# Reshaping a minibinder's interface with TsaE

The target was tRNA threonylcarbamoyladenosine biosynthesis protein TsaE from unclassified Candidatus Rokubacteria.

Target sequence, possibly one domain of the protein: MVATAVEIVSPSAESTEAAGERLGATLGPGAVVALTGELGAGKTCFVQGLVRGLGATVRATSPTFVLVNQYSGRVPIHHVDAYRTDSMTELLDLGLLEMVGGEGVTVIEWADKLTPLLPPDAVHVHIAGVGDEPRTITIRS

Starting minibinder sequence: MNLDLKRARLLAVKDKNGKDRYLALLKDKETKKYVLFLIVDGNANILGRLDKKKDAVKKIKENGFEPYFSDELQEVKAEIREIIRKQYN

All structures and binding effects described here were computed, and experiments would be needed to confirm them.

## The second helix and the loop before it

Round 1 made Lys77Arg in the second helix of the starting design, which served as the parent, meaning the best design so far. The binder's lysine had hydrogen-bonded to the backbone of target Pro116. By the score, the variant was about level with the parent, and it was not kept. Arginine made the same bond, probably because it too offers a donor at the end of a long, flexible side chain.

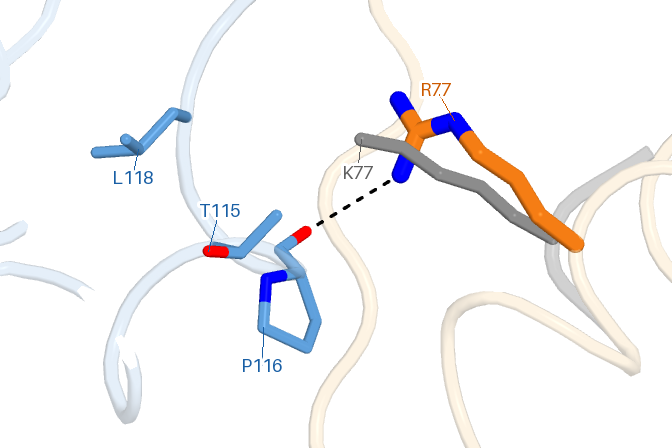
Lys77Arg near target Thr115, Pro116 and Leu118, with the old side chain in gray, the new one in orange and target residues in blue. The close-ups each come from a single predicted structure, whose polar contacts are dashed; the text follows the consensus of the predictions, so the two can differ.

Round 2 introduced Phe69Asp in the binder loop preceding that helix. The phenylalanine had nestled among target Asp86, Ser87, Met88, Leu91, Lys113 and Leu114. This variant was far inferior by the score and was discarded. It could not be placed reliably on the target. A likely reason was that a short, charged side chain could not cover the nonpolar surface under the ring, and it may also have been repelled by target Asp86.

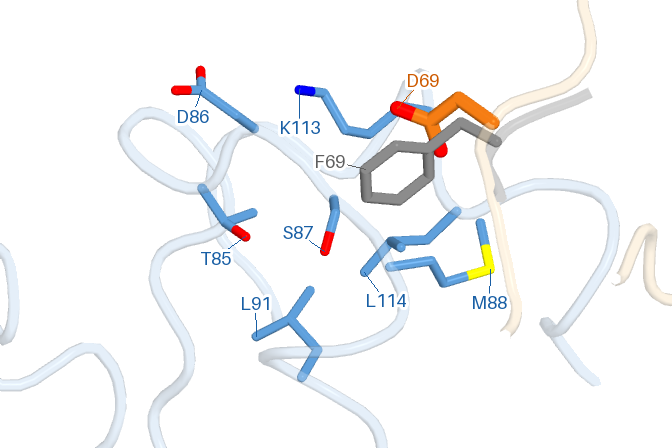
Phe69Asp among target residues including Asp86, Met88, Leu91 and Lys113.

In round 3, Phe69Gln replaced the same binder ring, lodged between target Met88, Leu91 and Lys113, with a neutral amide. The score again put the mutation far below the parent, which stood. No dependable binding arrangement emerged. Since glutamine carries no charge, the problem shared with aspartate appeared to be the loss of a large hydrophobic group.

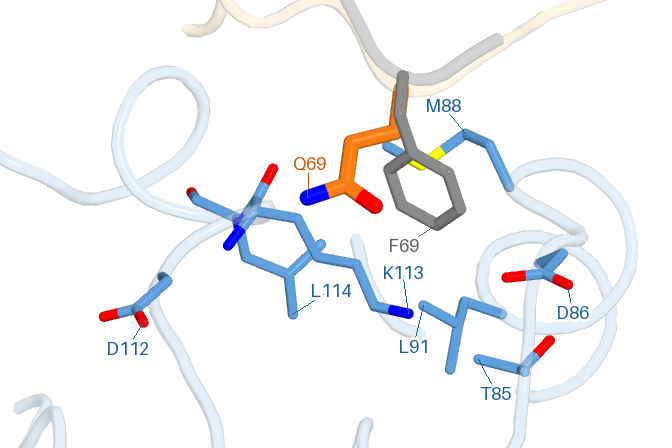
Phe69Gln laid onto the parent's pose, beside target Met88, Leu91, Lys113 and Leu114.

Round 4 tested Pro67Tyr in the same binder loop, where proline had rested against target Met88 and Leu92. The result was greatly inferior by the score, so proline stayed. The variant's position on the target was too uncertain for contacts to be read. Tyrosine may have been too bulky for the site, or the loop may have needed proline's restricted backbone to present binder Phe69.

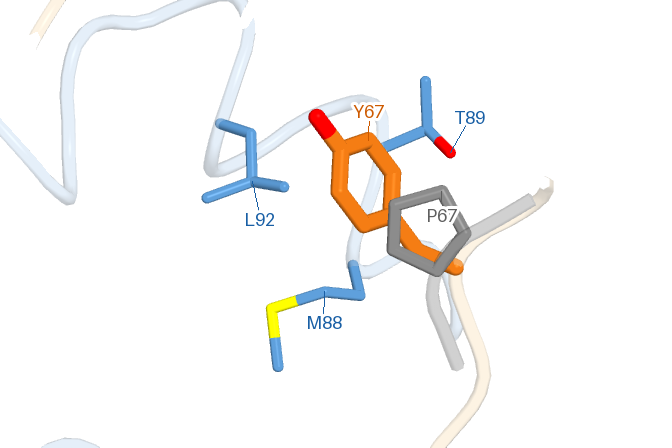
Pro67Tyr superimposed on the parent's pose, with target Met88, Thr89 and Leu92.

## Around target Pro116 and Leu117

Round 5 made Leu10Ile in the binder's first strand, where leucine had only grazed target Pro116 and Leu117. The score hardly distinguished it from the parent, which was retained. Isoleucine brushed the same residues just as lightly. Moving the branch point of a hydrophobic side chain apparently mattered little with so slight a contact.

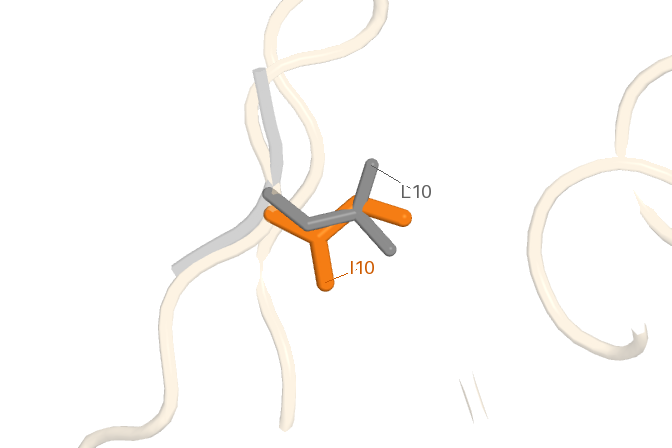
Leu10Ile, with no target residue close enough to be drawn.

Round 6 brought Lys77Leu, replacing the binder amine that bonded to the backbone of target Pro116. The variant was comparable to the parent by the score and was not adopted. Leucine lost the bond and found no lasting contact in its place. This suggested that the bond contributed little overall, as often happens when water can satisfy the same polar groups.

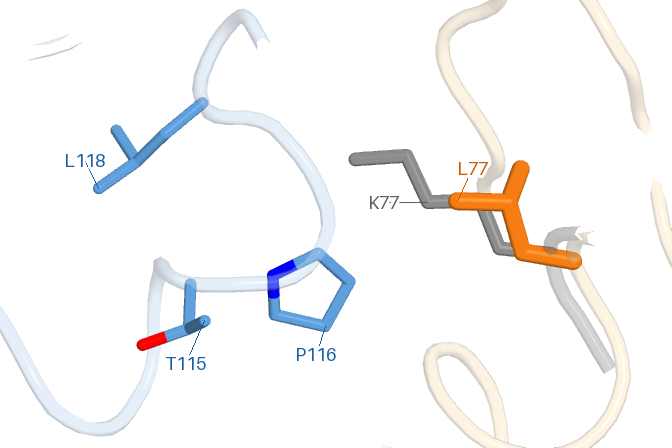
Lys77Leu alongside target Thr115, Pro116 and Leu118.

Round 7 combined Leu11Asn + Lys77Ile. Binder Leu11 had leaned on target Leu117, while binder Lys77 had bonded to the backbone of target Pro116. By the score the pair was far inferior, and both mutations were dropped. The modelled complex was unreliable. Because leucine had been tolerated at binder position 77, the loss of hydrophobic contact at position 11 was the likelier cause, although neither mutation was tested alone.

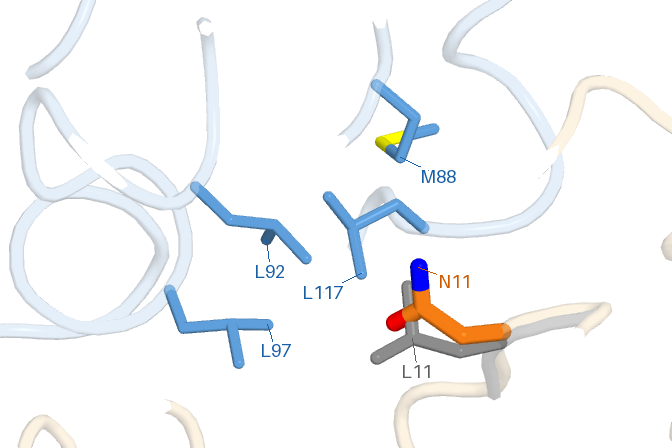
Leu11Asn laid onto the parent's pose, near target Met88, Leu92, Leu97 and Leu117.

## The surfaces facing target Met88, Leu97 and Thr115

Round 8 paired Arg9Leu + Phe69Tyr. Binder Arg9 had touched target Pro119, and binder Phe69 had occupied the patch around target Met88 and Leu91. Together they were roughly equal to the parent by the score, and the pair was set aside. The new leucine met target Leu97, while the tyrosine kept the ring's contacts except that with target Leu91. Binder Lys53 also moved a backbone hydrogen bond from target Val100 to Gly101. Such a result could mean either that both mutations were neutral or that their effects cancelled.

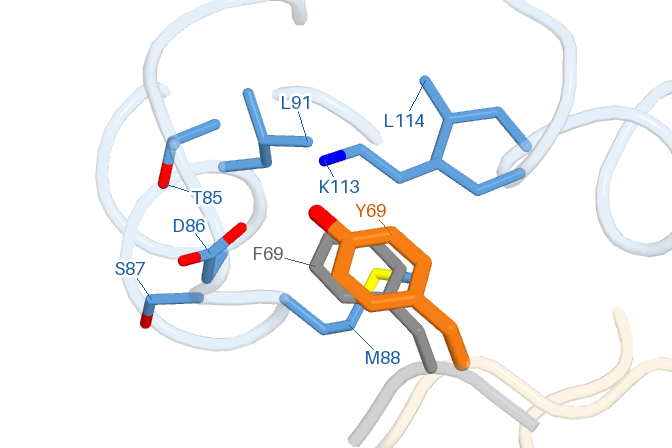
Phe69Tyr with target residues including Asp86, Met88, Leu91 and Leu114.

In round 9, Gln74His altered a residue of the binder's second helix that had lain against target Thr115 and Pro116. The score was essentially unchanged, and the parent remained. Histidine only skimmed target Pro116, and binder Lys77 lost its bond to that residue's backbone. These helix contacts therefore seemed to bear little of the load.

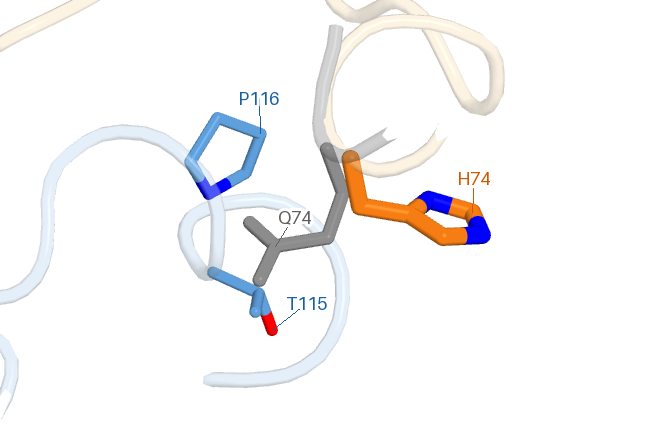
Gln74His next to target Thr115 and Pro116.

Round 10 tested Arg9Leu alone, removing the binder arginine that had contacted target Pro119. This variant was superior by the score and became the parent. Leucine settled against target Leu97, a nonpolar partner that plausibly favored an uncharged neighbor. The comparison with round 8 implied that Phe69Tyr had cancelled this gain, perhaps because its hydroxyl fitted poorly in a largely hydrophobic site.

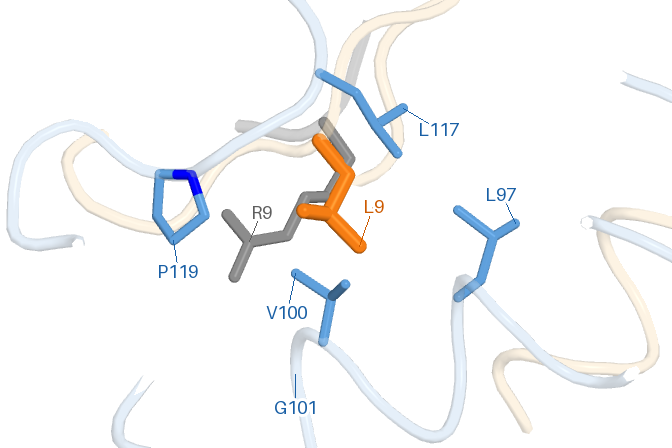
Arg9Leu amid target Leu97, Val100, Gly101, Leu117 and Pro119.

Round 11 made Leu9Gln, exchanging the binder leucine that now touched target Leu97. Glutamine proved superior by the score and was carried forward. It also lay against target Leu97, so the contacts did not explain the gain. One possibility was that its methylene groups preserved the nonpolar contact while its amide better suited nearby water or backbone groups.

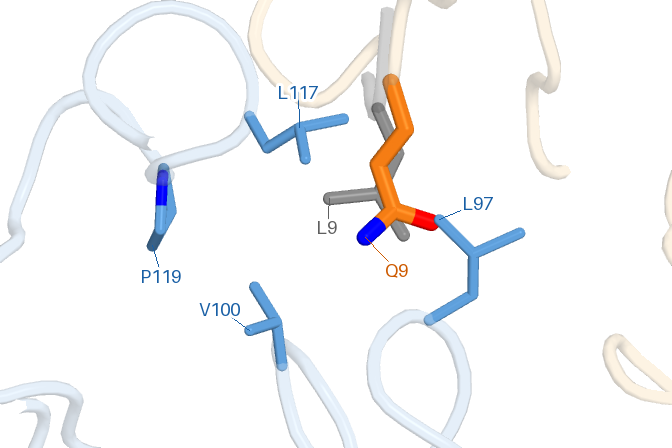
Leu9Gln beside target Leu97, Val100, Leu117 and Pro119.

## Along the second helix

Round 12 shortened a binder side chain with Gln74Asn. In the current parent, this glutamine had rested on target Thr115. The variant was neither clearly superior nor inferior by the score, and glutamine stayed. Asparagine reached both Thr115 and Pro116 of the target. As with histidine, altered contacts at this position had little predicted effect on binding, suggesting a tolerant site.

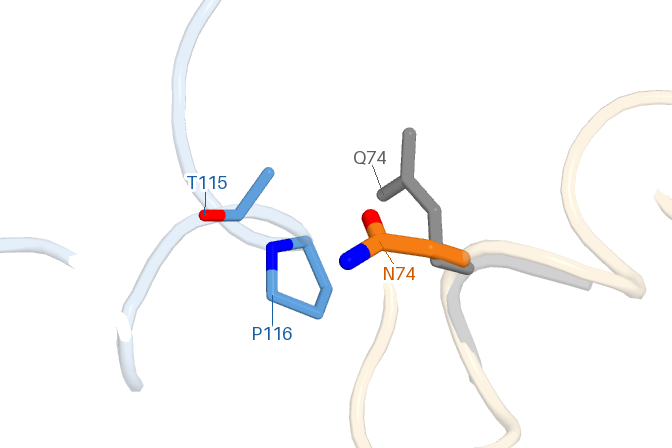
Gln74Asn facing target Thr115 and Pro116.

Round 13 placed Lys86Arg farther along the binder helix, where lysine had made no persistent contact with the target. By the score it was on a par with the parent, and it was not retained. Arginine did not engage the target either, so the exchange presumably just preserved a positive charge away from the interface.

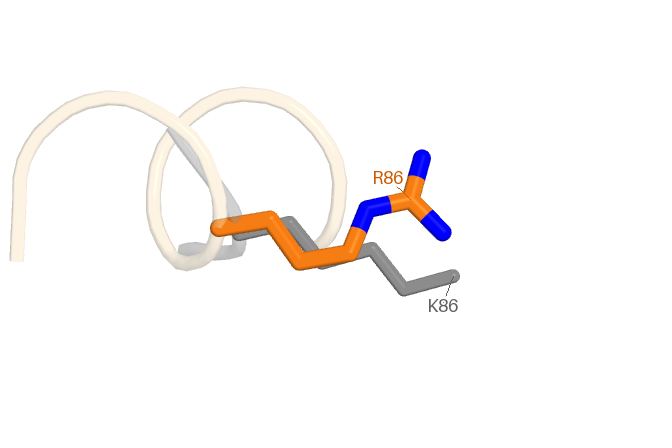
Lys86Arg, with no target residue near enough to appear.

## The first strand and neighboring contacts

Round 14 introduced Gln9Ser, trimming the binder side chain that had extended to target Leu97. Serine was inferior by the score, and the parent kept glutamine. The smaller residue scarcely reached target Leu97, and a new contact between binder Arg7 and target Pro119 did not compensate. Polarity alone was evidently insufficient. Across arginine, leucine, glutamine and serine, the position seemed to prefer an uncharged side chain long enough to reach its partner.

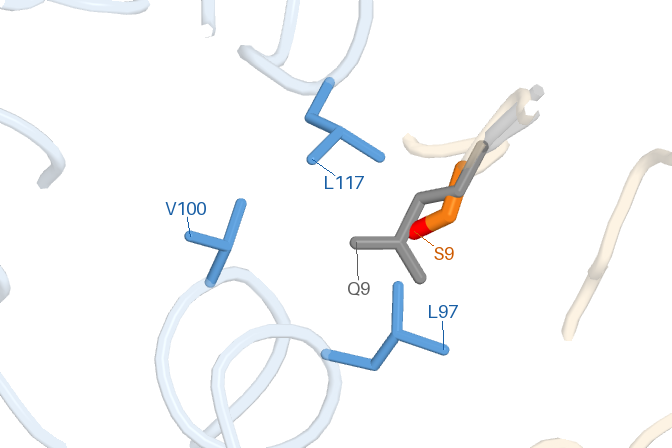
Gln9Ser near target Leu97, Val100 and Leu117.

Round 15 joined Leu10Phe + Lys77Met. Binder Leu10 had made only glancing contact with target Leu117, and binder Lys77 still bonded to the backbone of target Pro116. The combination was superior by the score, and both mutations entered the parent. Binder Phe10 formed a main-chain hydrogen bond with the backbone of target Pro116, while Met77 lay against that proline. Binder Gln9 now touched target Leu117 and bonded to its backbone, and binder Leu11 gained contact with target Met88. The strand appeared to have seated more closely, but neither mutation could be credited separately.

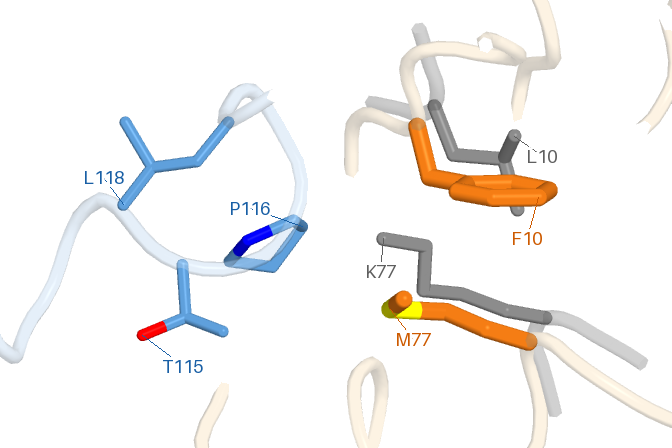
Leu10Phe + Lys77Met around target Thr115, Pro116 and Leu118.

## The binder's loops

Round 16 made Arg7Tyr in the loop before the binder's first strand. The arginine had touched target Pro120 and formed a salt bridge with target Asp121. The score showed about a tie, so arginine remained. Tyrosine spread over target Pro119, Pro120 and Asp121 and hydrogen-bonded to the aspartate, while binder Lys6 gained contact with target Pro120. Broader surface contact may have roughly repaid the lost charge pairing.

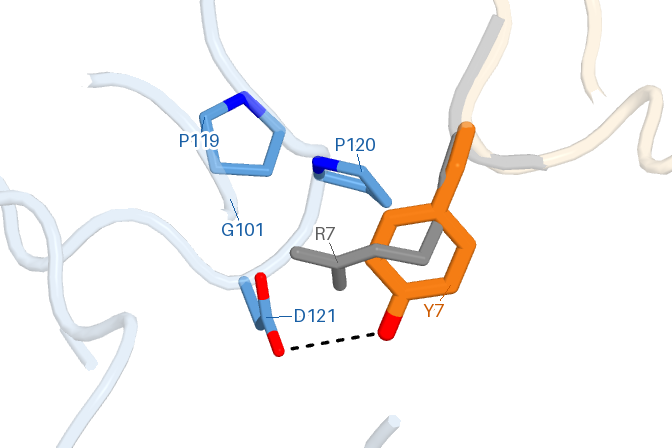
Arg7Tyr beside target Gly101, Pro119, Pro120 and Asp121.

Round 17 tested Phe69Asn, where the binder's ring now contacted target Thr85, Asp86, Ser87, Met88, Leu91 and Lys113. The mutation was inferior by the score and was rejected. Asparagine retained only the contact with target Lys113, and binder Leu11 lost touch with target Leu117. As with aspartate and glutamine, a smaller polar group seemed unable to replace the ring, and here the disturbance extended to the strand.

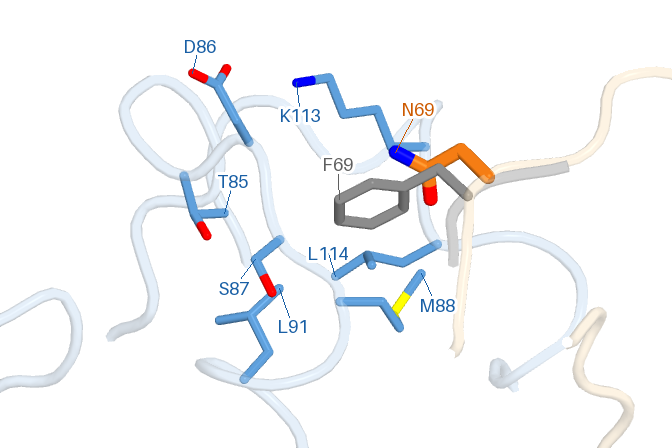
Phe69Asn among target residues including Thr85, Met88, Leu91 and Lys113.

## The strand backbone at target Pro116

In round 18, Phe10Asp changed the binder residue whose main chain bonded to the backbone of target Pro116. By the score, aspartate was inferior, and phenylalanine was kept. The hydrogen bond survived, leaving the decline unexplained by contacts. Aspartate generally favors strands less than phenylalanine does, so it may have weakened the binder's local structure.

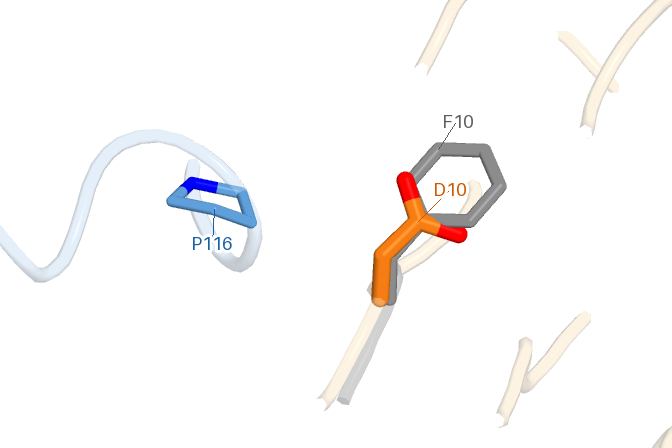
Phe10Asp next to target Pro116.

Round 19 put Phe10Pro at the same binder position, the backbone partner of target Pro116. This variant also came out inferior by the score, leaving the parent in place. The new proline touched target Pro116 but made no hydrogen bond. Binder Gln9 lost both its bond and its contact with target Leu117, and binder Leu11 parted from target Met88. Proline lacks an amide hydrogen and distorts strands, which probably undid the closer seating seen in round 15.

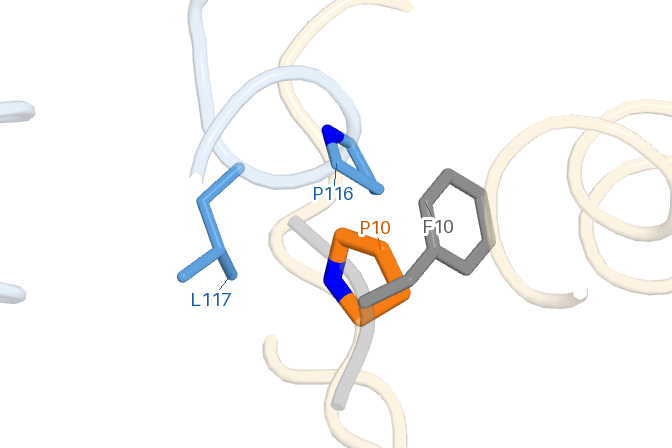
Phe10Pro beside target Pro116 and Leu117.

## The interface as a whole

The best design carried Arg9Gln + Leu10Phe + Lys77Met. It was far superior to the starting design by the score, and its interface was predicted with confidence.

Its sequence was: MNLDLKRAQFLAVKDKNGKDRYLALLKDKETKKYVLFLIVDGNANILGRLDKKKDAVKKIKENGFEPYFSDELQEVMAEIREIIRKQYN

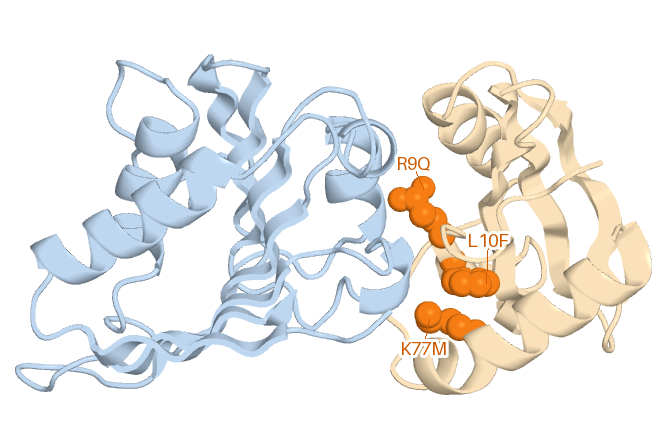
The whole final complex, with the target in pale blue, the binder in pale orange and the side chains that differ from the start as orange spheres.

The predictions favored a binder that covered the target's hydrophobic surface at Met88, Leu91, Leu92 and Leu117. Binder Phe69 and Pro67, and probably Leu11, carried this part of the interface. The preferred side chains were a plain aromatic ring at 69, compact proline at 67 and, less certainly, a nonpolar group at 11.

Along the binder's first strand, the predictions favored a long, neutral amide at position 9 and phenylalanine at position 10, with hydrogen bonds to the backbone of target Leu117 and Pro116, respectively. In the first helix, binder Lys53 bonded to the backbone of target Leu97 and Val100, binder Val57 touched target Leu92, and binder Lys61 paired with target Asp93, although no round tested their importance.

Binder positions 7, 74, 77 and 86 tolerated the single mutations tried, and methionine at 77 was favored only as part of a pair. The predictions argued against aspartate or an amide at binder position 69, bulky tyrosine at 67, short serine at 9, aspartate or proline at 10, and probably a polar side chain at 11.